User: The target is a DUF86 domain-containing protein from Pseudomonadota.

Target sequence: MHESVIPVYAEFGGALHTAQRLEFGLTLLLAFAVKYDEAKIGKSAVERLSTNDAERTLGELWHAVKKSEYVTNAEQKKIRKAIKERNILVHSYLIDKGELLLTREGRAEMLADIRRVQDLLRKADEIVESLVDRYLVENDADLEEITKQLDSLWIEDGGIAGESG

Starting minibinder: RKSLKAIVSDLVEVTYEINKKRAELEIGNDENDEDFDEEEYEEEIKELEEQAEQLFLQIERYLALVRKGGR

In silico complex, binder last:
């Protein structure tokens, strides 16, 4: 790999990591919404999600939960735009834009584009994370107790404490 | 070990089954069907609710792991 392309791939990797954080956030939001706000989501939405579950898109996840969430129209627009840009990044970006890697000007264009997308993803992730946090506060979730349970399980799952696993 | 997406899909599916059984329970009671076993339906719903609870605990574990900085 030519050294001049390394910064582009590094930024792409960073943007992909941010996209994964958004995906996990939306997945968590769906779980909390189903648990605590099923009435607002609606039983028909739960049915649709159940029957088409093999490969849900992030757009389908957000569409299902957005009615149960307090977000402004501007925040909704940010989330939808970030999901659209994440889909481009994950599915086609390097193939469709690969010729830009060949020139210094093209690589600069890619860096700017990737950084713009990463910023969109980060902002959407912050909104989604705040919605998950609201569920935790409103429902008295005790992550510290769960963390203590996880620390205990490390001994058992790791197979270190004299038990085969 | 199931992914977060797989666990959440299971939760949605179990939630759908609970909704479906509650609707069937309501219909069976309204129709006064002699063969309808309300107690059996209620036990099946309870079992599904316990499954949903276990799935949600797994989801909370994933969240705790992410917040600890492991994911």
């Amino acid at each position: 790999m030519h050294e001049s392309v390394i910064p582009v791939y590094a930024e792409f990797g960073g943007a992909l990591h941010t996209a994964q954080r958004l995906e996990f956030g939306l997945t968590l939001l769906l779980a909390f919404a189903v648990k605590y706000d099923e009435a607002k989501i609606g039983k028909s939405a739960v049915e649709r999600l159940s029957t088409n579950d093999a490969e849900r898109t992030l757009g389908e996840l957000w569409h299902a939960v957005k009615k149960s969430e307090y977000v402004t129209n501007a925040e909704q627009k940010k989330i939808r735009k970030a999901i659209k840009e994440r889909n481009i990044l994950v599915h086609s970006y390097l193939i469709d834009k690969g010729e830009l890697l060949l020139t210094r000007e093209g690589r600069a264009e890619m860096l700017a584009d990737i950084r713009r997308v990463q910023d969109l993803l980060r902002k959407a992730d912050e909104i989604v994370e705040s919605l998950v946090d609201r569920y935790l506060v409103e429902n008295d979730a005790d992550l510290e107790e769960i963390t203590k349970q996880l620390d205990s399980l490390w001994i058992e799952d790791g197979g270190i404490a004299g038990e085969s696993g | 070990r199931k992914s977060l997406k797989a666990i959440v899909s299971d939760l949605v599916e179990v939630t759908y089954e609970i909704n479906k059984k509650r609707a069937e329970l309501e219909i069976g009671n309204d129709e006064n069907d002699e063969d309808f076993d309300e107690e059996e339906y209620e036990e099946e719903i309870k079992e599904l609710e316990e499954q949903a609870e276990q799935l949600f605990l797994q989801i909370e574990r994933y969240l705790a792991l992410v917040r600890k900085g492991g994911r």

All structures and outcomes here are computed predictions, not measurements.

Rank T15V/R61M against the start. The binder's T15, in helix 1, touches target V34, E38 and V46; R61, in helix 2, touches I146 and L150.

Advisor: The start is predicted to bind more strongly. V15 loses target V46 and M61 loses I146, so thinner packing may be responsible.

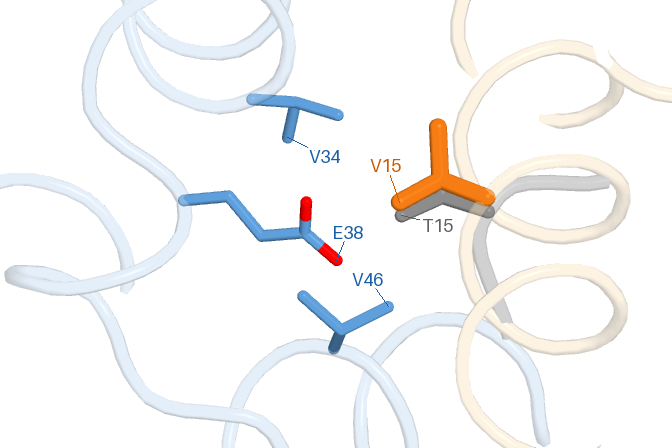
T15V beside target V34, E38 and V46, with the old side chain gray, the new orange and the target blue. Only one of the repeated predictions is pictured each time, with dashes for its possible hydrogen bonds; the discussion ignores those that don't recur across predictions.

User: Where does V12L/I59A rank? V12 in helix 1 contacts target L30, L49 and S50; I59 in helix 2 contacts A31.

Advisor: Far below the start, with no reliable binding arrangement predicted. Leucine may crowd its site, or alanine may leave a gap.

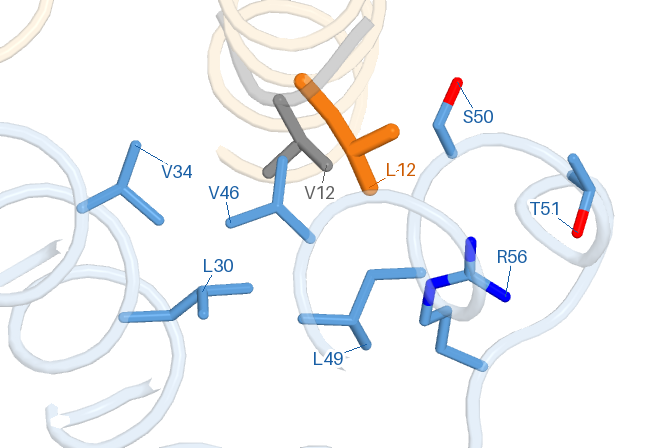
V12L, overlaid on the earlier pose, near target L30, L49 and S50.

User: Does predicted binding drop after K5R/E13L, both in helix 1? K5 forms a salt bridge with target E23, and E13 lies near the similarly charged D53.

Advisor: Yes, it is predicted to drop. R5 hydrogen-bonds to target T57 instead, and L13 grazes V46. The binder's V12, T15 and Y16 lose their respective partners S50, V46 and E47, suggesting that helix 1 shifts.

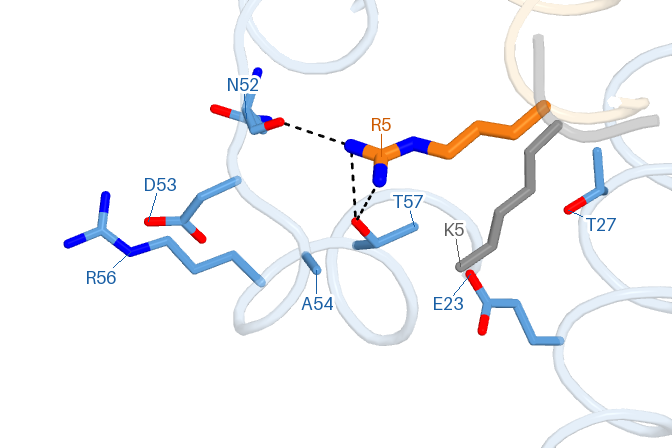
K5R with target E23 and T57.

User: What does S9A/F36V do? Neither S9 in helix 1 nor F36 in the loop steadily touches the target.

Advisor: Predicted binding weakens. A9 only brushes target L49 and V36 makes no lasting contact, yet the same helix 1 contacts disappear, so the effect may be indirect.

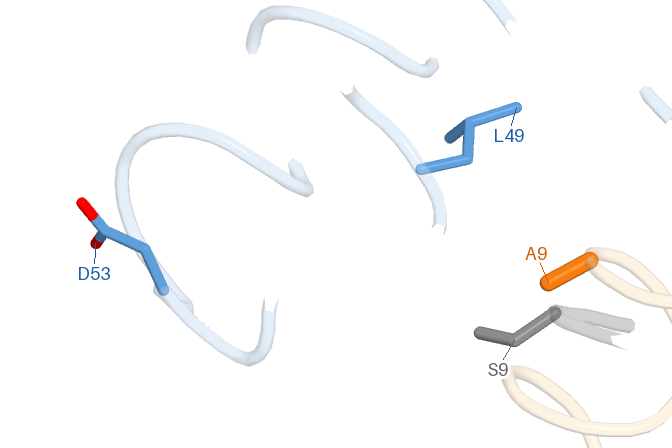
S9A near target L49 and D53.

User: Is modelled binding gained or reduced with L63I/R67N in helix 2? L63 rests against target L28, F32, L136 and L143; R67 pairs with D133.

Advisor: Greatly reduced, in the prediction. I63 keeps those partners, but N67 loses the salt bridge. That loss, or a poorer fit of the branched isoleucine, could explain it.

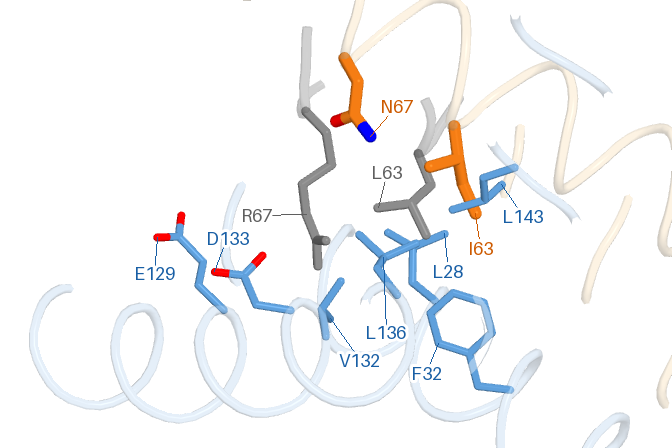
L63I/R67N with target L28, F32, D133 and L136.

User: Which is predicted to bind more strongly, N19D/L65W or the running best? N19 in helix 1 hydrogen-bonds to target E38 and touches K43; L65 in helix 2 touches L150.

Advisor: The running best, still the start, is expected to be stronger. Neither new residue holds a steady contact. Target E38 may repel the aspartate, and tryptophan may fit poorly.

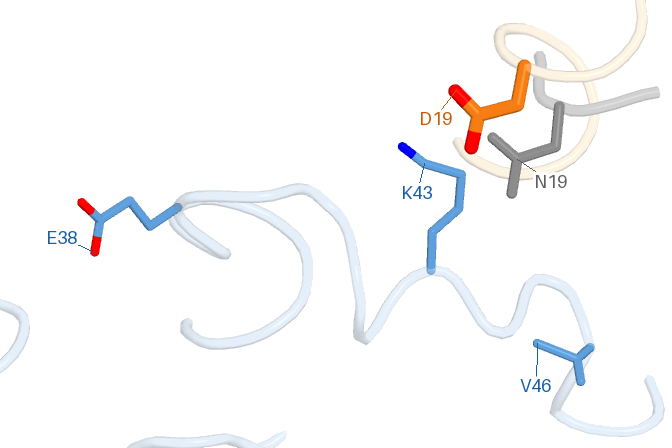
N19D near target E38 and K43.

User: How does T15V/L57Q/R61M rank? It repeats the earlier pair and changes L57, a helix 2 residue with no stable target contact.

Advisor: Below the start in predicted binding. Q57 stays off the target, V15 keeps only V34, and M61 only L150. Reduced packing is again a plausible cause.

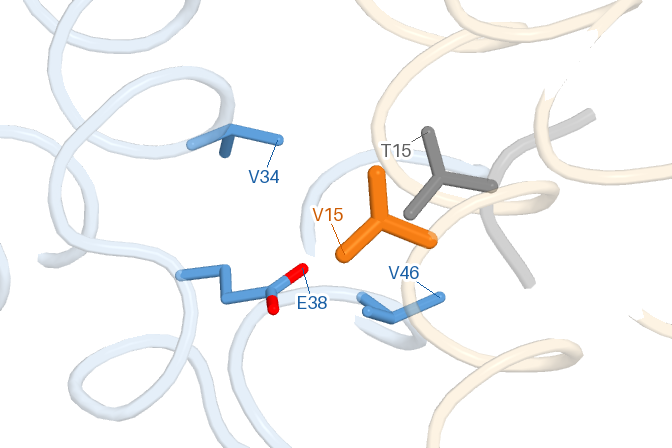
T15V with target V34, E38 and V46.

User: Does computed binding fall with L11Y/R61M? L11 in helix 1 contacts target A31 and V34; R61 contacts I146 and L150.

Advisor: No, it is predicted to rise, making this the running best. Y11 lies against target V34 and K35, and M61 against I146, while the binder's E53 loses its salt bridge to K35. The ring may cover lysine's hydrocarbon stem well, though tyrosine is not tested alone.

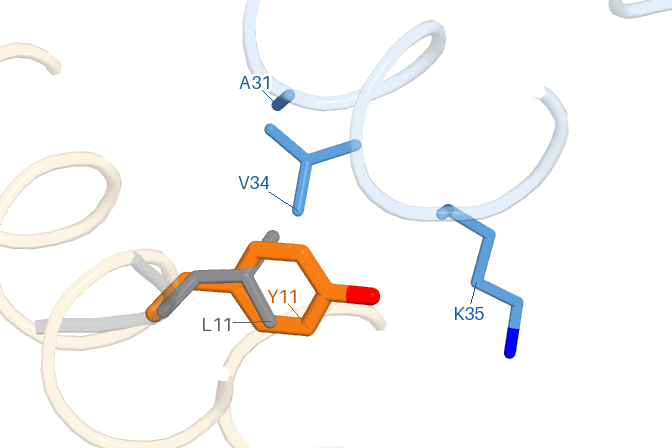
L11Y beside target A31, V34 and K35.

User: What follows from adding T15Y/Y16F/K68R? T15 now touches target V34 and V46, its neighbor Y16 touches E47 and S50, and K68 in helix 2 pairs with D151.

Advisor: Predicted binding becomes much weaker. R68 keeps the salt bridge, but Y15 trades target V46 for E38, F16 moves to I41 and V46, and the binder's N19 loses its hydrogen bond. The bulk at 15 may displace helix 1.

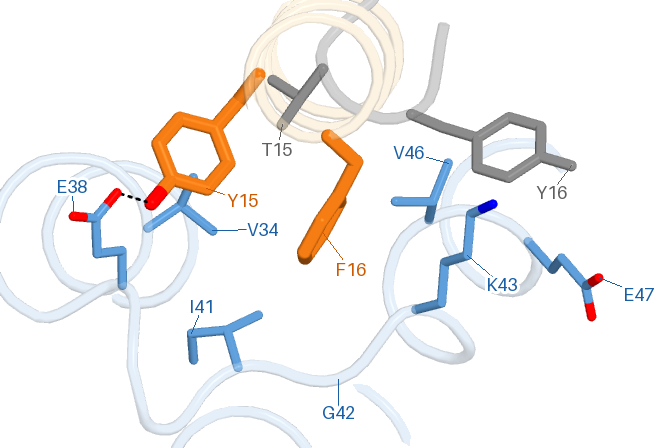
T15Y/Y16F with target V34, E38, I41 and V46.

User: Is predicted binding gained or reduced with F56I/L65S? F56 in helix 2 nestles among target A31, F32, K35 and Y36; L65 touches L150.

Advisor: Sharply reduced, by prediction. I56 retains only target K35, and S65 scarcely reaches L150. Both smaller side chains probably leave hydrophobic surface uncovered.

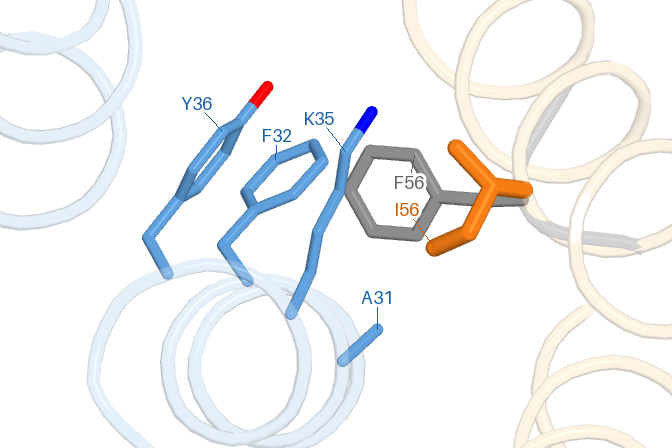
F56I with target A31, F32, K35 and Y36.

User: Rank L57D/L63Y/L65M against the running best. L57 is off the target, L63 sits among L28, F32, L136 and L143, and L65 meets L150.

Advisor: The running best is predicted to be stronger. Y63 adds target V132 and a hydrogen bond to D133, M65 switches to I160, and D57 stays clear. The binder's Y11, Y16 and F56 each lose contact with a partner, so the gains may cost fit elsewhere.

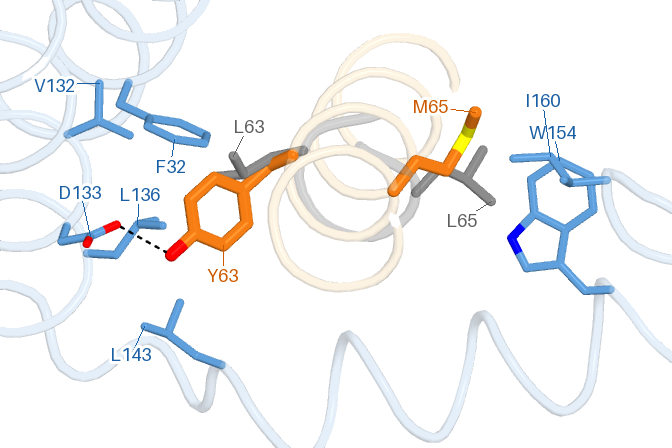
L63Y/L65M with target F32, V132, D133 and I160.

User: Where does E60Q/K68M rank? E60 in helix 2 touches target I146, and K68 pairs with D151.

Advisor: About level in predicted binding, so it is not kept. Q60 still touches target I146, and M68 rests on T147. The D151 salt bridge seems dispensable here.

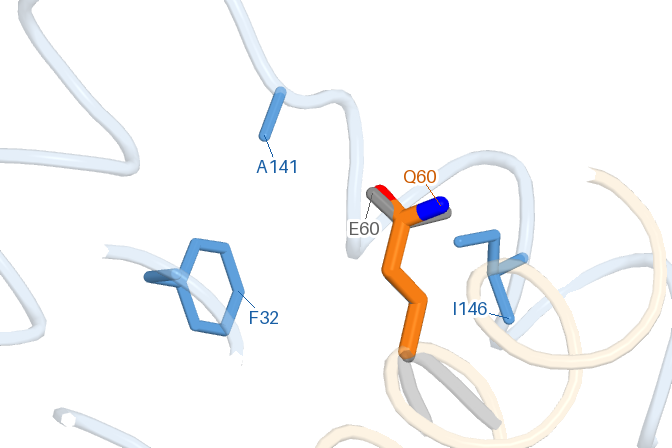
E60Q near target F32, A141 and I146.

User: Does modelled binding go down after Y16L/A64T/R67H? Y16 contacts target E47 and S50, A64 in helix 2 contacts L143 and I146, and R67 pairs with D133.

Advisor: Yes, steeply, and the prediction finds no dependable pose. Losing the ring, crowding alanine's site or breaking the salt bridge could each contribute.

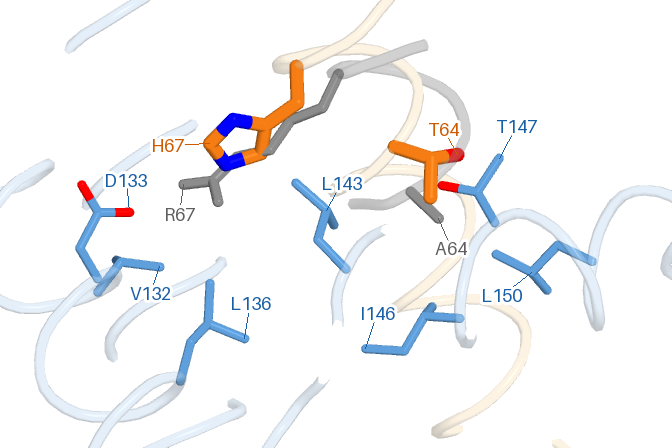
A64T/R67H near target D133, L143 and I146.

User: What does E13H/T15V/R71L do? E13 grazes target S50, T15 touches V34 and V46, and R71, on the binder's tail, lies against the likewise positive R21.

Advisor: Predicted binding strengthens, giving a new running best. H13 and V15 keep the same partners, while L71's backbone hydrogen-bonds to target R21. Relieving charge repulsion may help. Since T15V also appears in weaker designs, its contribution is unclear.

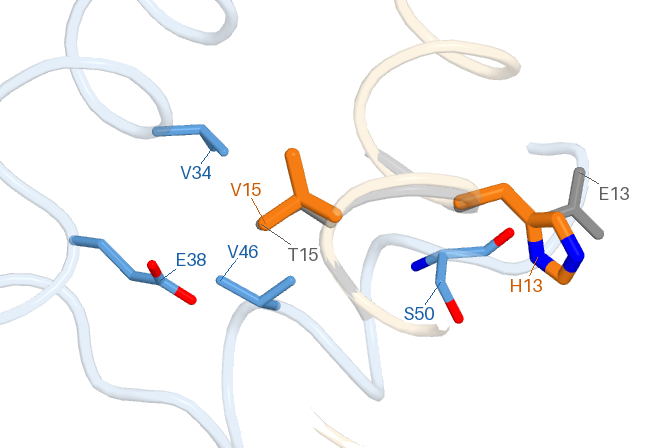
E13H/T15V with target V34, V46 and S50.

User: Is computed binding gained or reduced with K5M/E60Q/L71K? K5 pairs with target E23, E60 touches I146, and L71 bonds to R21.

Advisor: Neither; the prediction is about unchanged, and the running best stays. M5 moves to target T27, Q60 keeps I146, and K71 only skims R21. Neither lost bond looks essential, and a positive charge at 71 can apparently be tolerated.

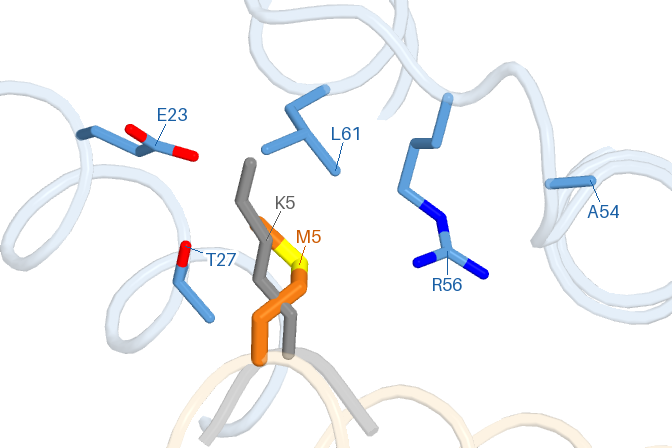
K5M near target E23 and T27.

User: Which is expected to be stronger, N19M/L63I/K68N or the running best? N19 bonds to target E38, L63 occupies the patch around F32, and K68 contacts T147 and D151.

Advisor: The running best, by a wide predicted margin. M19 touches target E38, K43 and V46 without the hydrogen bond, N68 loses D151, and I63 keeps its partners. Losing D151 was tolerated before, so suspicion falls more on positions 19 and 63.

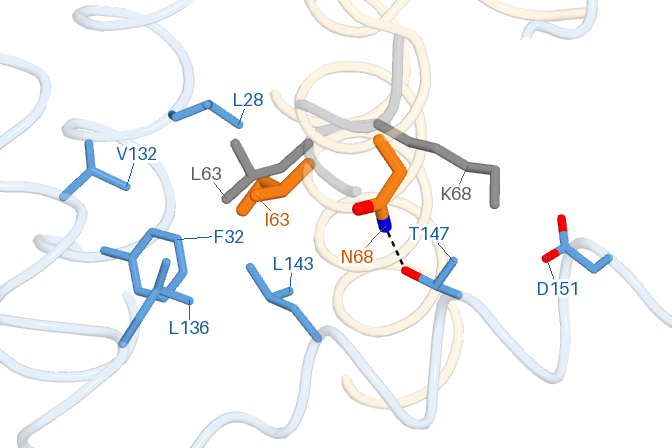
L63I/K68N with target L28, F32, T147 and D151.

User: How does Y16W/N19H/R67K rank? Y16 touches target E47 and S50, N19 bonds to E38, and R67 pairs with D133.

Advisor: Below the running best in predicted binding, although those interactions all survive and W16 adds target K43. The binder's Y11 loses K35 and V15 loses V46, so the larger rings may unsettle nearby packing.

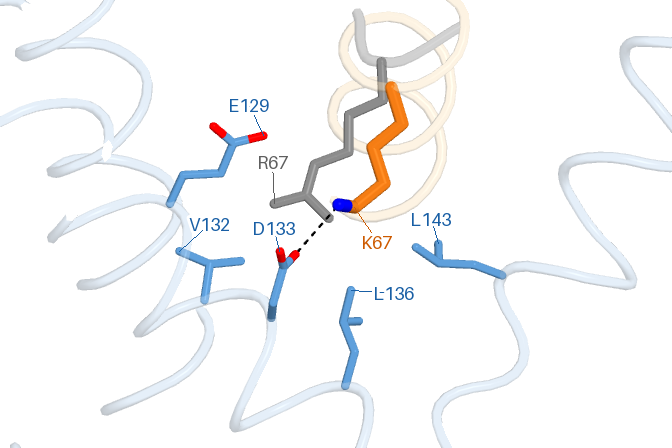
R67K with target D133 and L143.

User: Is binding expected to decline with K5E/Y62F/L65I? K5 pairs with target E23; in helix 2, Y62 grazes F24 and L65 touches L150.

Advisor: No, it is predicted to stay about level, and the mutations are not kept. F62 and I65 preserve their contacts. E5 sits near the acidic target residues E23 and E55, suggesting that charge matters little here.

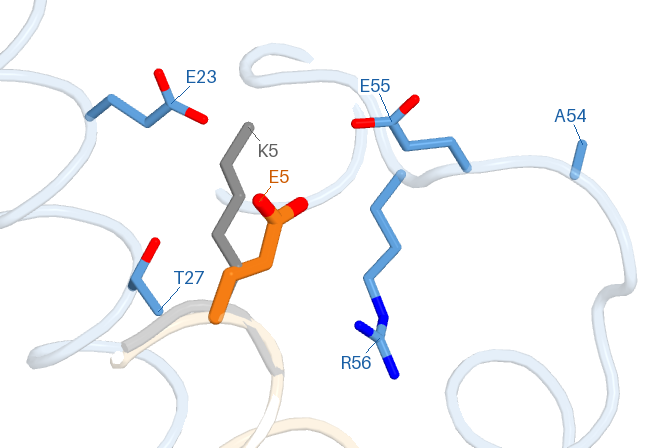
K5E near target E23 and E55.

User: What is the effect of H13E/K68R/L71R? H13 brushes target S50, K68 contacts T147 and D151, and L71 bonds to R21.

Advisor: Predicted binding weakens. R68 keeps target D151, R71 pairs with E129, and E13 touches V46, but the binder's V12, V15 and Y16 lose S50, V46 and E47 respectively. Salt bridges apparently do not make up for that packing.

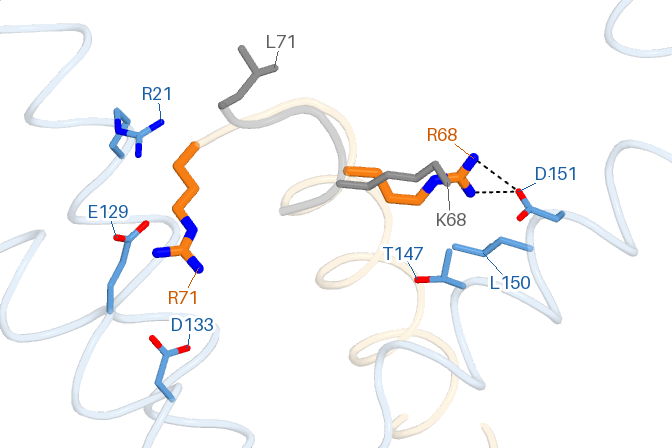
K68R/L71R with target R21, E129 and D151.

User: Which design is best overall, and what does this target want?

Advisor: L11Y/E13H/T15V/R61M/R71L has a confidently modelled interface and is predicted to bind far better than the start.

Final sequence: RKSLKAIVSDYVHVVYEINKKRAELEIGNDENDEDFDEEEYEEEIKELEEQAEQLFLQIEMYLALVRKGGL

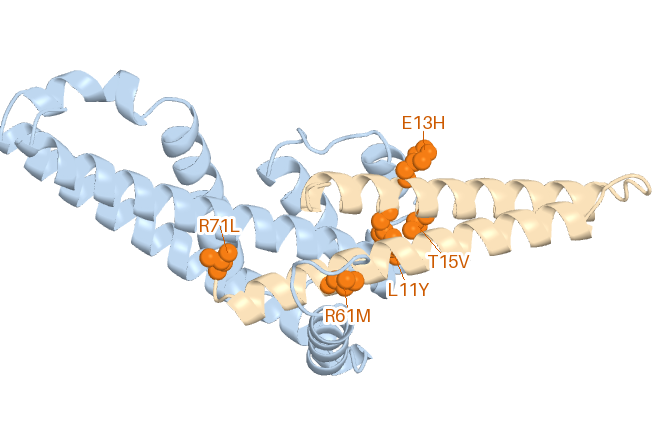
The final complex, with the target pale blue, the binder pale orange and the changed side chains as orange spheres.

The predictions favor close hydrophobic packing from both helices, though the mutations come in groups, so individual roles are inferred. In helix 1, L4 and V8 cover the target around F24, T27 and A31. Tyrosine at 11 suits target V34 and K35, compact residues at 12 and 15 suit L49 and V46, Y16 lies along E47 and S50, and N19 hydrogen-bonds to E38.

In helix 2, they favor an aromatic at 56 against target F32 and Y36, isoleucine at 59 against A31, leucine at 63 and alanine at 64 against L143, leucine or isoleucine at 65 against L150, and arginine at 67 for D133.

Binder positions 5, 60 and 68 look more tolerant. The predictions argue against extra bulk at 12, 15 or 64, smaller residues at 16 or 56, replacing N19, L63 or R67, and new contacts that cost existing helix 1 packing.